Side-chain preferences of a nanobody directed at a RelE/ParE family toxin

Target, a type II toxin-antitoxin RelE/ParE family toxin from Campylobacterales: MHKILYSNQAYTDLEEAISYISKESSRNAFEYLSRYENKIELLKLNPNMGNDCKNKNIKKSCKILVHESHIIVYKVIKSKKEIFIIRIFHASVNYKNKL

Starting nanobody: EVQLVESGGRLVRTGGSLRLSCAASGDTSGLGQMGWFRQAPGKEREVVAEINLRFNITWHADFVKGRFTISRDNAKNTVYLQMNSLKPEDTAVYYCAAKLRYRLSGEYDHWGQGTQVTVSS

Computed backbone of the complex, before any changes:
């Protein structure tokens, strides 16, 4: 089973996503976090479940996993059995030029 | 096995403040979320506040928002409930609860024995 690591920016991205959702409902924001973490547990079992970034015309070695209204950008480090979460963007954001 | 021990419950006057503590011990490495619940006599147990232990993101029930604050000391595996502007209707047994990281969408697995908070006029 792969280990999950977060960039500092990905940590901030998630906090901002939670803050944004909480403007409508603080309960919904907390439950979103719980579902996000359940998705991450699935990712640990299936590290390649995301789309290859090349399929999205991004020239970086990464994968993209859609979770609800957000996009998780990550990479798999096979030699260490690690999954590195790079960024988390809202799906409406033009995230490709921020990679 | 995880053990949760609450402390800090006592008698306090209306308008007063109180800080509850919940110390987690045992195999705490797998804990993902902790929360405070309360149960008054004849009422159902209700959630007061929750905290995600990986991200320190919190949630508070509307009936305590602005008055109670959940927080955490990472170094001690201790979660707190700061209770301000206390009212008689806050009188209840307060329970600390936790759930494991891989069961965050499920029910709370671990419970303390509770600490009595009594707010007098």
């Amino acid at each position: 089973m792969h280990k999950i690591l977060y960039s500092n920016q990905a940590y901030t991205d998630l906090e901002e996503a939670i803050s944004y959702i909480s403007k409508e409902s603080s309960r919904n924001a907390f439950e979103y976090l719980s579902r996000y973490e359940n998705k991450i547990e699935l990712l640990k079992l299936n590290p390649n479940m995301g789309n290859d970034c090349k399929n999205k015309n991004i020239k970086k070695s990464c994968k993209i996993l859609v979770h609800e209204s957000h996009i998780i950008v990550y990479k798999v480090i096979k030699s260490k059995k690690e999954i590195f979460i790079i960024r988390i963007f809202h799906a409406s954001v033009n995230y490709k030029n921020k990679l | 096995e995880v053990q949760l021990v609450e402390s800090g419950g006592r008698l306090v006057r209306t308008g007063g403040s109180l800080r509850l503590s919940c110390a987690a011990s045992g195999d705490t490495s797998g804990l993902g979320q902790m929360g405070w619940f309360r149960q008054a006599p004849g009422k159902e147990r209700e959630v007061v506040a929750e905290i995600n232990l990986r991200f320190n993101i919190t949630w508070h029930a509307d009936f305590v928002k602005g008055r109670f604050t959940i927080s955490r000391d990472n170094a001690k595996n201790t979660v707190y409930l700061q209770m301000n502007s206390l009212k008689p209707e806050d009188t209840a047994v307060y329970y600390c609860a936790a759930k494991l990281r891989y069961r965050l969408s499920g029910e709370y697995d671990h419970w303390g024995q509770g600490t009595q908070v009594t707010v007098s006029s």

The site was mostly helical, with a hydrophobic patch (Tyr11, Leu14, Ile18, Phe30, Leu33) bordered by polar Arg27, Ser34, Glu37, Asn38 and Glu41. The nanobody's CDR2 covered the patch, CDR1 touched target Phe30, and CDR3 lay along the polar stretch from Ser34 to Glu41. Numbering is sequential along each chain.

All structures and binding outcomes described here were computed, not measured. Each trial mutated the template, meaning the best nanobody so far, and mutations were carried forward only where stated.

1. Grafting I57P/L104F/S105D onto the template loosened its predicted grip. Binder Ile57 had rested on target Ile18 and Leu33, binder Leu104 on target Ser34 and Glu37, and binder Ser105 had hydrogen-bonded to target Asn38. The variant could not be placed reliably; proline may have distorted CDR2, or aspartate repelled nearby acids.

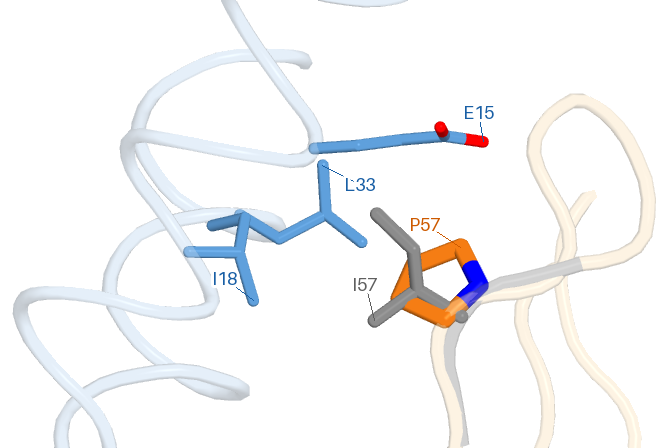
I57P laid onto the earlier pose, with the old side chain gray, the new one orange, and target Glu15, Ile18 and Leu33 blue. These views use one predicted model apiece and draw its polar contacts as dashes; the text goes by what most predictions agree on, which may be fewer bonds.

2. With I51V/F55I/S105N included, the binder was expected to underperform the template. No dependable complex emerged. Binder Phe55 had spanned target Tyr11, Leu14, Leu33 and Glu37, a surface perhaps too broad for isoleucine, although the accompanying mutations could share responsibility.

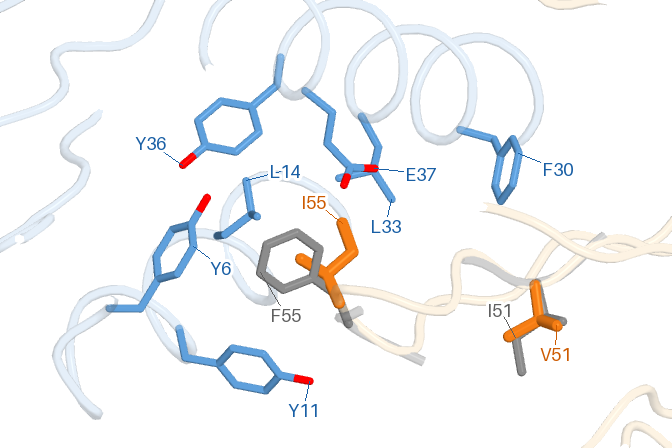
F55I/I51V laid onto the earlier pose, near target Tyr11, Leu14, Phe30 and Leu33.

3. There was reason to expect that F55W/I57F made binding stronger. Binder Trp55 reached target Tyr6 in place of Glu37, while binder Phe57 kept target Ile18 and Leu33 and added Ser22, Ala29 and Phe30. Together, the larger aromatics probably buried the patch more fully. This variant became the template.

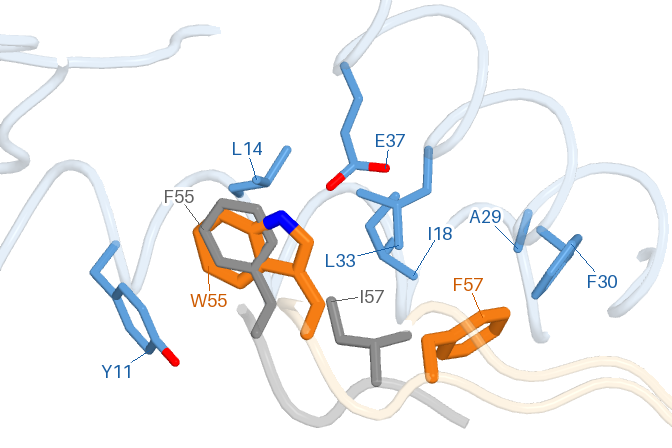
F55W/I57F with target Tyr11, Leu14, Ile18, Phe30 and Leu33.

4. For predicted binding, N52M/W55L/W59Y was strongly detrimental. It altered three CDR2 contacts at once: Asn52's hydrogen bond to target Glu37, Trp55's hydrophobic packing, and Trp59's coverage of target Ser26, Arg27 and Phe30. The binding mode became uncertain, and the three effects could not be separated.

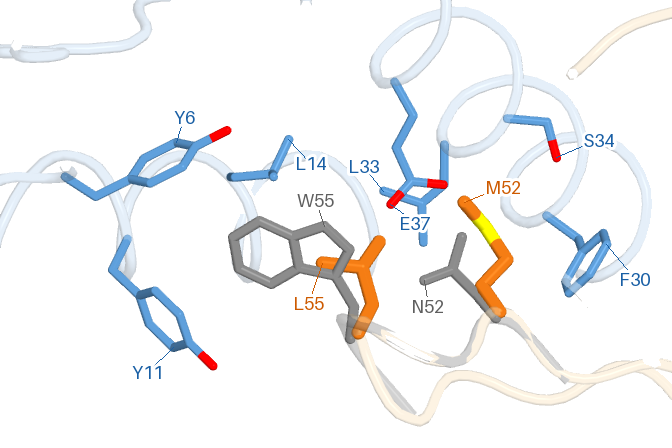
W55L/N52M laid onto the earlier pose, near target Tyr6, Tyr11, Leu33 and Glu37.

5. Set against the template, G32S/R54K/R103G was about equal in modelled binding. Binder positions 32 and 54 still only grazed target Glu37, and binder Gly103 gave up a marginal contact with target Asn38. These peripheral side chains apparently contributed little.

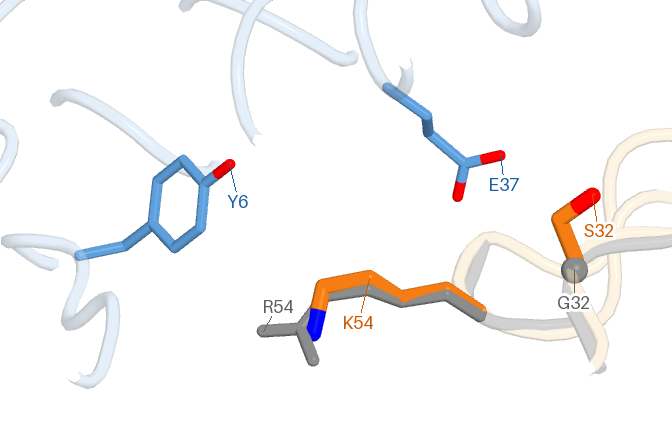
R54K/G32S with target Tyr6 and Glu37.

6. Grafting Q33N/R54Q onto the template left its predicted grip essentially unchanged. Binder Asn33, a shorter amide, preserved both the packing against target Phe30 and the hydrogen bond to Ser34. Binder Gln54 merely brushed target Glu37, suggesting that a positive charge there was dispensable in this template.

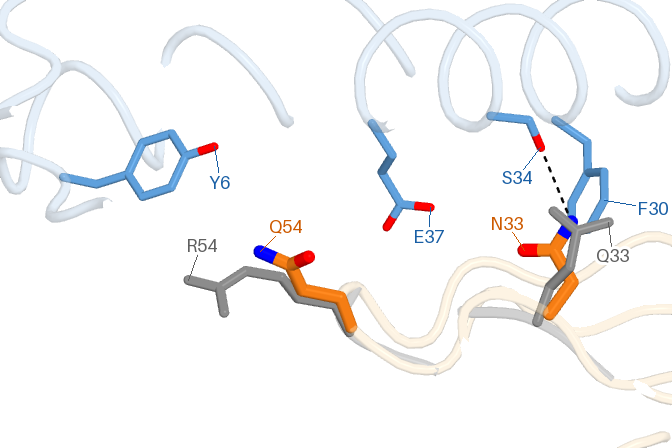
Q33N/R54Q with target Tyr6, Phe30, Ser34 and Glu37.

7. Carrying E50D/N52D/R101K, the binder was predicted to fall far short of the template. Its placement was unresolved. Shortening binder Glu50 may have broken the salt bridge to target Arg27, while binder Asp52 would bring a negative charge toward target Glu37, which asparagine had hydrogen-bonded.

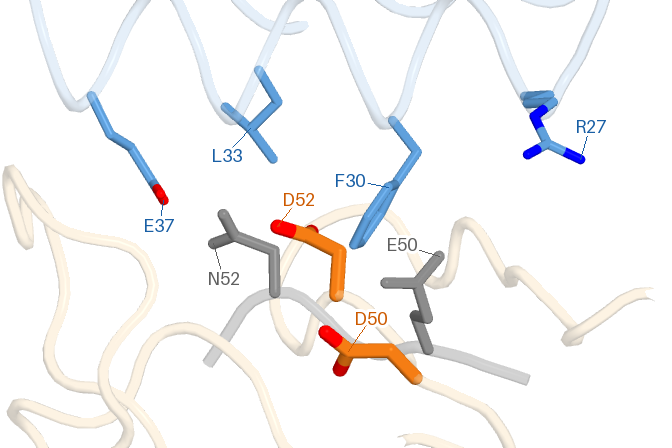
N52D/E50D with target Arg27, Phe30, Leu33 and Glu37.

8. I51T/F57I/R101G was expected to make binding weaker. Binder Ile57 retained target Ile18 and Leu33 but surrendered Ser22, Ala29 and Phe30. Because binder positions 51 and 101 had made only glancing contacts, the missing ring was the likeliest cause.

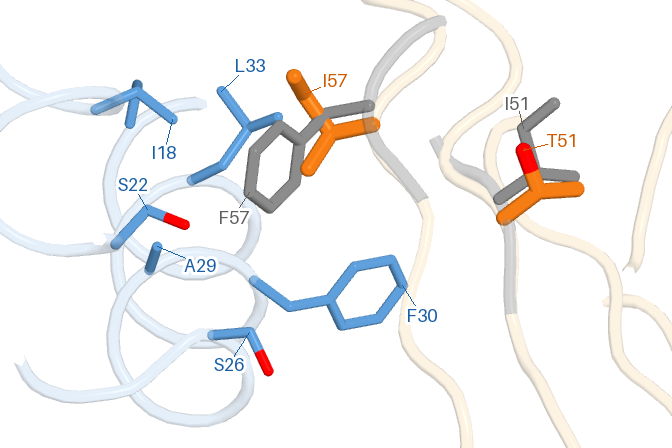
F57I/I51T with target Ile18, Ser22, Ala29, Phe30 and Leu33.

9. For computed binding, R54Y/R101Q was severely detrimental. The variant found no convincing orientation, yet binder Arg54 had only skimmed target Tyr6 and Glu37, and binder Arg101 the target's polar edge. The contacts did not explain so large a loss.

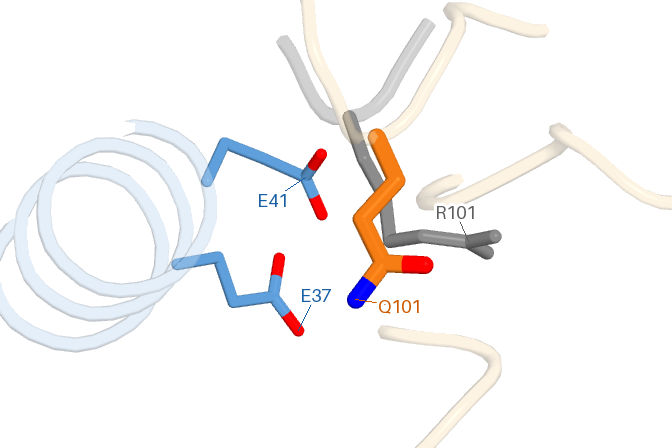
R101Q with target Glu37 and Glu41.

10. Compared with the template, G32E/R101P was inferior in predicted binding. Binder Glu32 sat close to target Glu37 and Glu41, where like charges probably repelled. Binder Pro101 settled against target Glu41, but neighbouring binder Tyr102 lost its own contact with that residue.

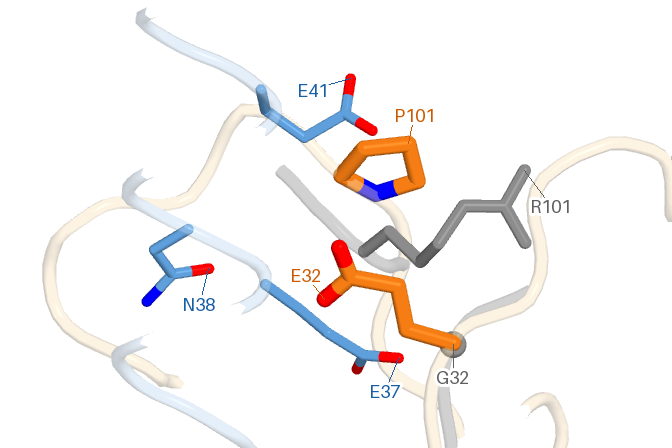
R101P/G32E with target Glu37, Asn38 and Glu41.

11. Introducing Q33H/N52Y/W59Q greatly loosened the template's modelled grip. No trustworthy arrangement was obtained. Binder Gln33 and Trp59 had both leaned on target Phe30, and binder Asn52 on target Leu33. Tyrosine may have crowded position 52, while glutamine lacked tryptophan's broad face.

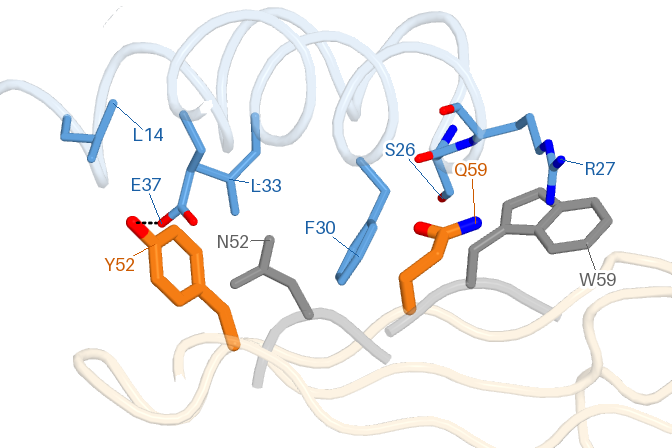
N52Y/W59Q with target Ser26, Arg27, Phe30, Leu33 and Glu37.

12. With W55F/R101P included, the binder was expected to trail the template. Binder Phe55 held target Tyr11, Leu14 and Leu33 but no longer reached Tyr6, consistent with a preference for the larger ring. Binder Pro101 made little contact, though it might have constrained CDR3.

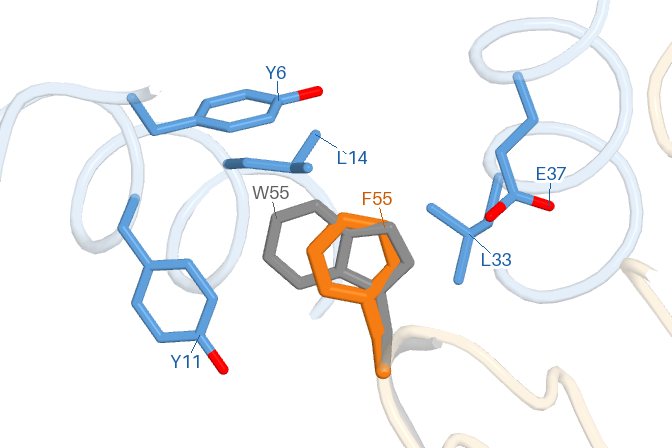
W55F with target Tyr6, Tyr11, Leu14 and Leu33.

13. There was reason to expect stronger binding from N52V/R101S/G106N. Binder Val52 traded the hydrogen bond to target Glu37 for nonpolar contact with Phe30. In CDR3, Ser101 stayed peripheral, Asn106 began to brush target Ser34 and Asn38, and Lys99 gained a hydrogen bond to target Ser34. No single mutation could be credited, and all three entered the template.

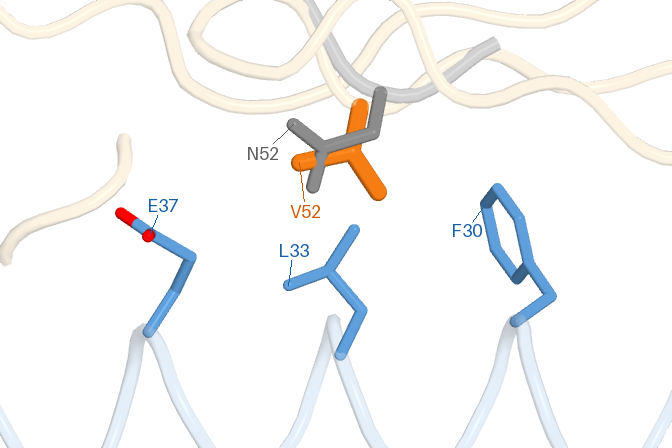
N52V with target Phe30, Leu33 and Glu37.

14. For predicted binding, W55R/Y102D/L104K was highly detrimental. Binder Arg55 hydrogen-bonded to target Tyr6 and formed a salt bridge with Glu37, but abandoned Tyr11 and Leu14. Binder Asp102 lost target Glu41, and binder position 104 made no stable contact before or after. The polar pairings apparently could not replace aromatic packing.

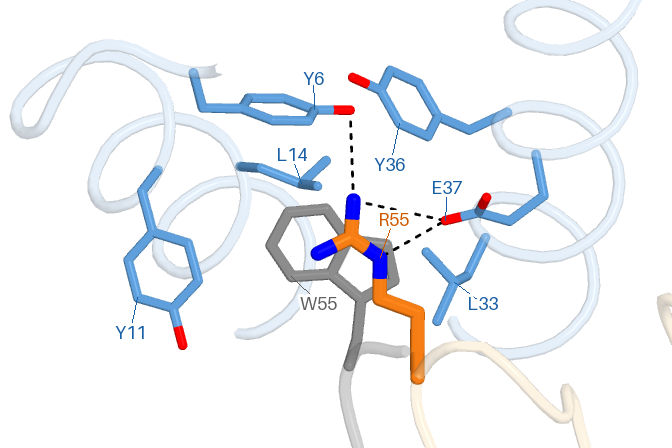
W55R with target Tyr6, Tyr11, Leu14, Leu33 and Glu37.

15. Set against the template, V52N/W55F/S101R was far inferior in modelled binding. Binder Phe55 lost target Tyr6 and Glu37, while binder Asn52 exchanged target Phe30 for a hydrogen bond to Glu37. Binder Arg101 paired with target Glu41 but approached the target's positive Lys44. Binder Arg54's salt bridge to target Glu37 and binder Tyr102's packing against target Glu41 also disappeared, so several losses probably accumulated.

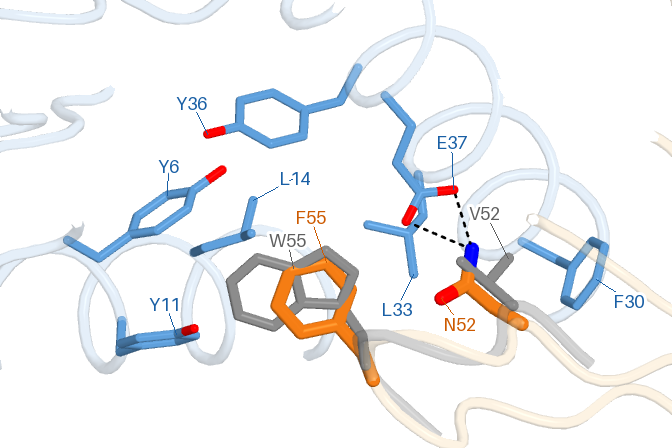
W55F/V52N with target Tyr6, Tyr11, Phe30, Leu33 and Glu37.

16. Grafting V52N/T58F/S101R onto the template improved its predicted grip. Binder Asn52 hydrogen-bonded to target Glu37 while keeping Phe30 and Leu33. Binder Lys99 switched from target Ser34 to Asn38, and binder Leu104 reached target Leu42, although binder Glu50 lost its salt bridge and binder Phe57 left target Leu33. Binder Phe58 made no persistent contact, so any contribution was presumably indirect. This variant, which differed from the preceding one only by having Trp55 and Phe58, became the template.

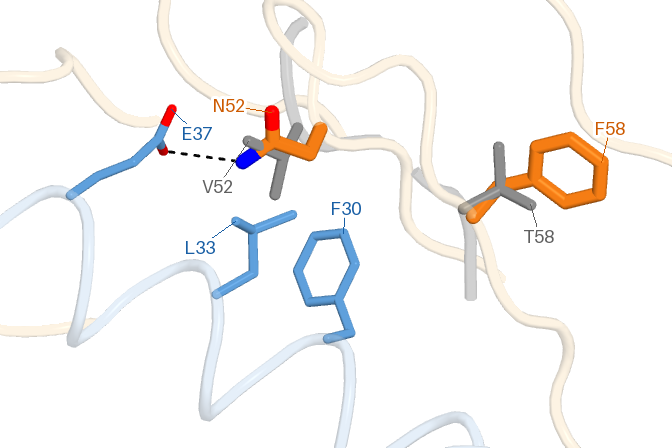
V52N/T58F with target Phe30, Leu33 and Glu37.

17. Carrying W59M/R103H, the binder was predicted to underperform the template. Binder Met59 still met target Ser26, Arg27 and Phe30, and binder His103 still grazed target Asn38. The unchanged partners offered no explanation, though flexible methionine may pack less well than a rigid indole.

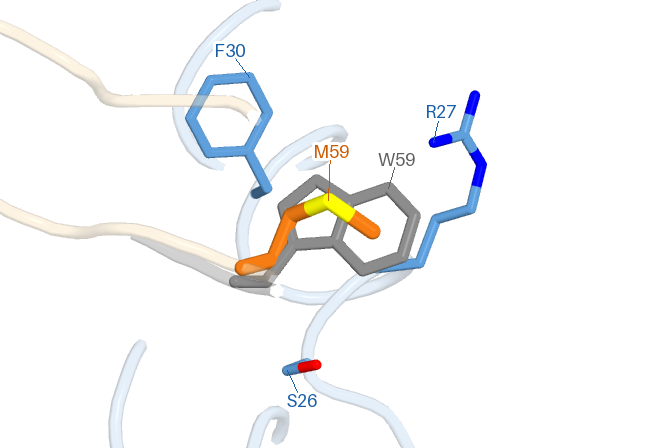
W59M with target Ser26, Arg27 and Phe30.

18. W55I/K99N was expected to make binding much weaker. Binder Ile55 kept only target Leu33, losing Tyr6, Tyr11 and Leu14. In CDR3, the shorter Asn99 lacked the hydrogen bond to target Asn38, and Leu104 left target Leu42. Both loops therefore appeared to suffer.

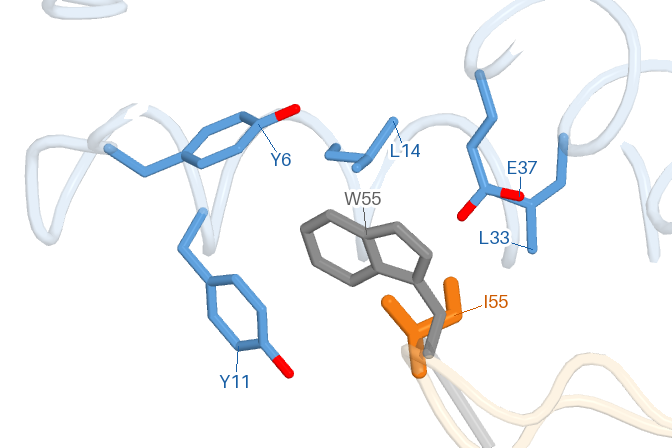
W55I with target Tyr6, Tyr11, Leu14 and Leu33.

The best design came from trial 16. It differed from the start by F55W/I57F/T58F/G106N and was predicted to bind far better, through a confidently modelled interface.

Final nanobody: EVQLVESGGRLVRTGGSLRLSCAASGDTSGLGQMGWFRQAPGKEREVVAEINLRWNFFWHADFVKGRFTISRDNAKNTVYLQMNSLKPEDTAVYYCAAKLRYRLSNEYDHWGQGTQVTVSS

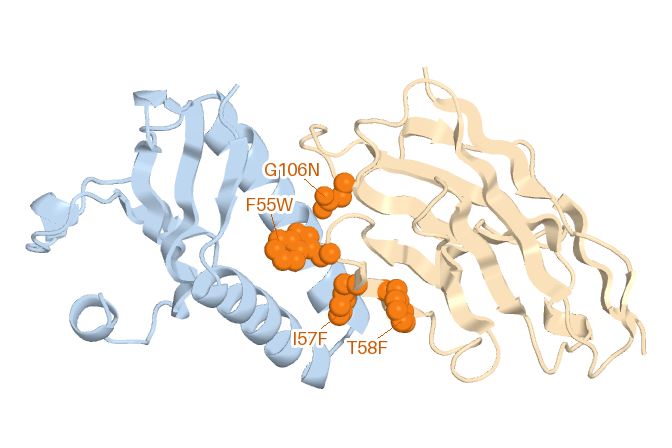
The whole final complex, with the target pale blue, the binder pale orange and side chains differing from the start as orange spheres.

The predictions favored an aromatic CDR2 over the hydrophobic patch: Trp55 against target Tyr6, Tyr11, Leu14 and Leu33, Phe57 against target Ile18, Ala29 and Phe30, and Trp59 against target Ser26, Arg27 and Phe30. Beside them, the binder did well with compact asparagine or valine at 52, an amide at 33 and glutamate at 50, all touching target Phe30. Along the polar edge, the favored CDR3 supplied hydrogen bonds from Lys99 and Asn106 to target Asn38, with Tyr102 resting on target Glu41 and Leu104 on target Leu42.

The predictions disfavored smaller or charged replacements for binder Trp55, non-aromatic residues at 57 or 59, bulky residues at 52, prolines at 57 or 101, and new acids near target Glu37 and Glu41. Because every trial combined mutations, these preferences for individual positions remain inferences.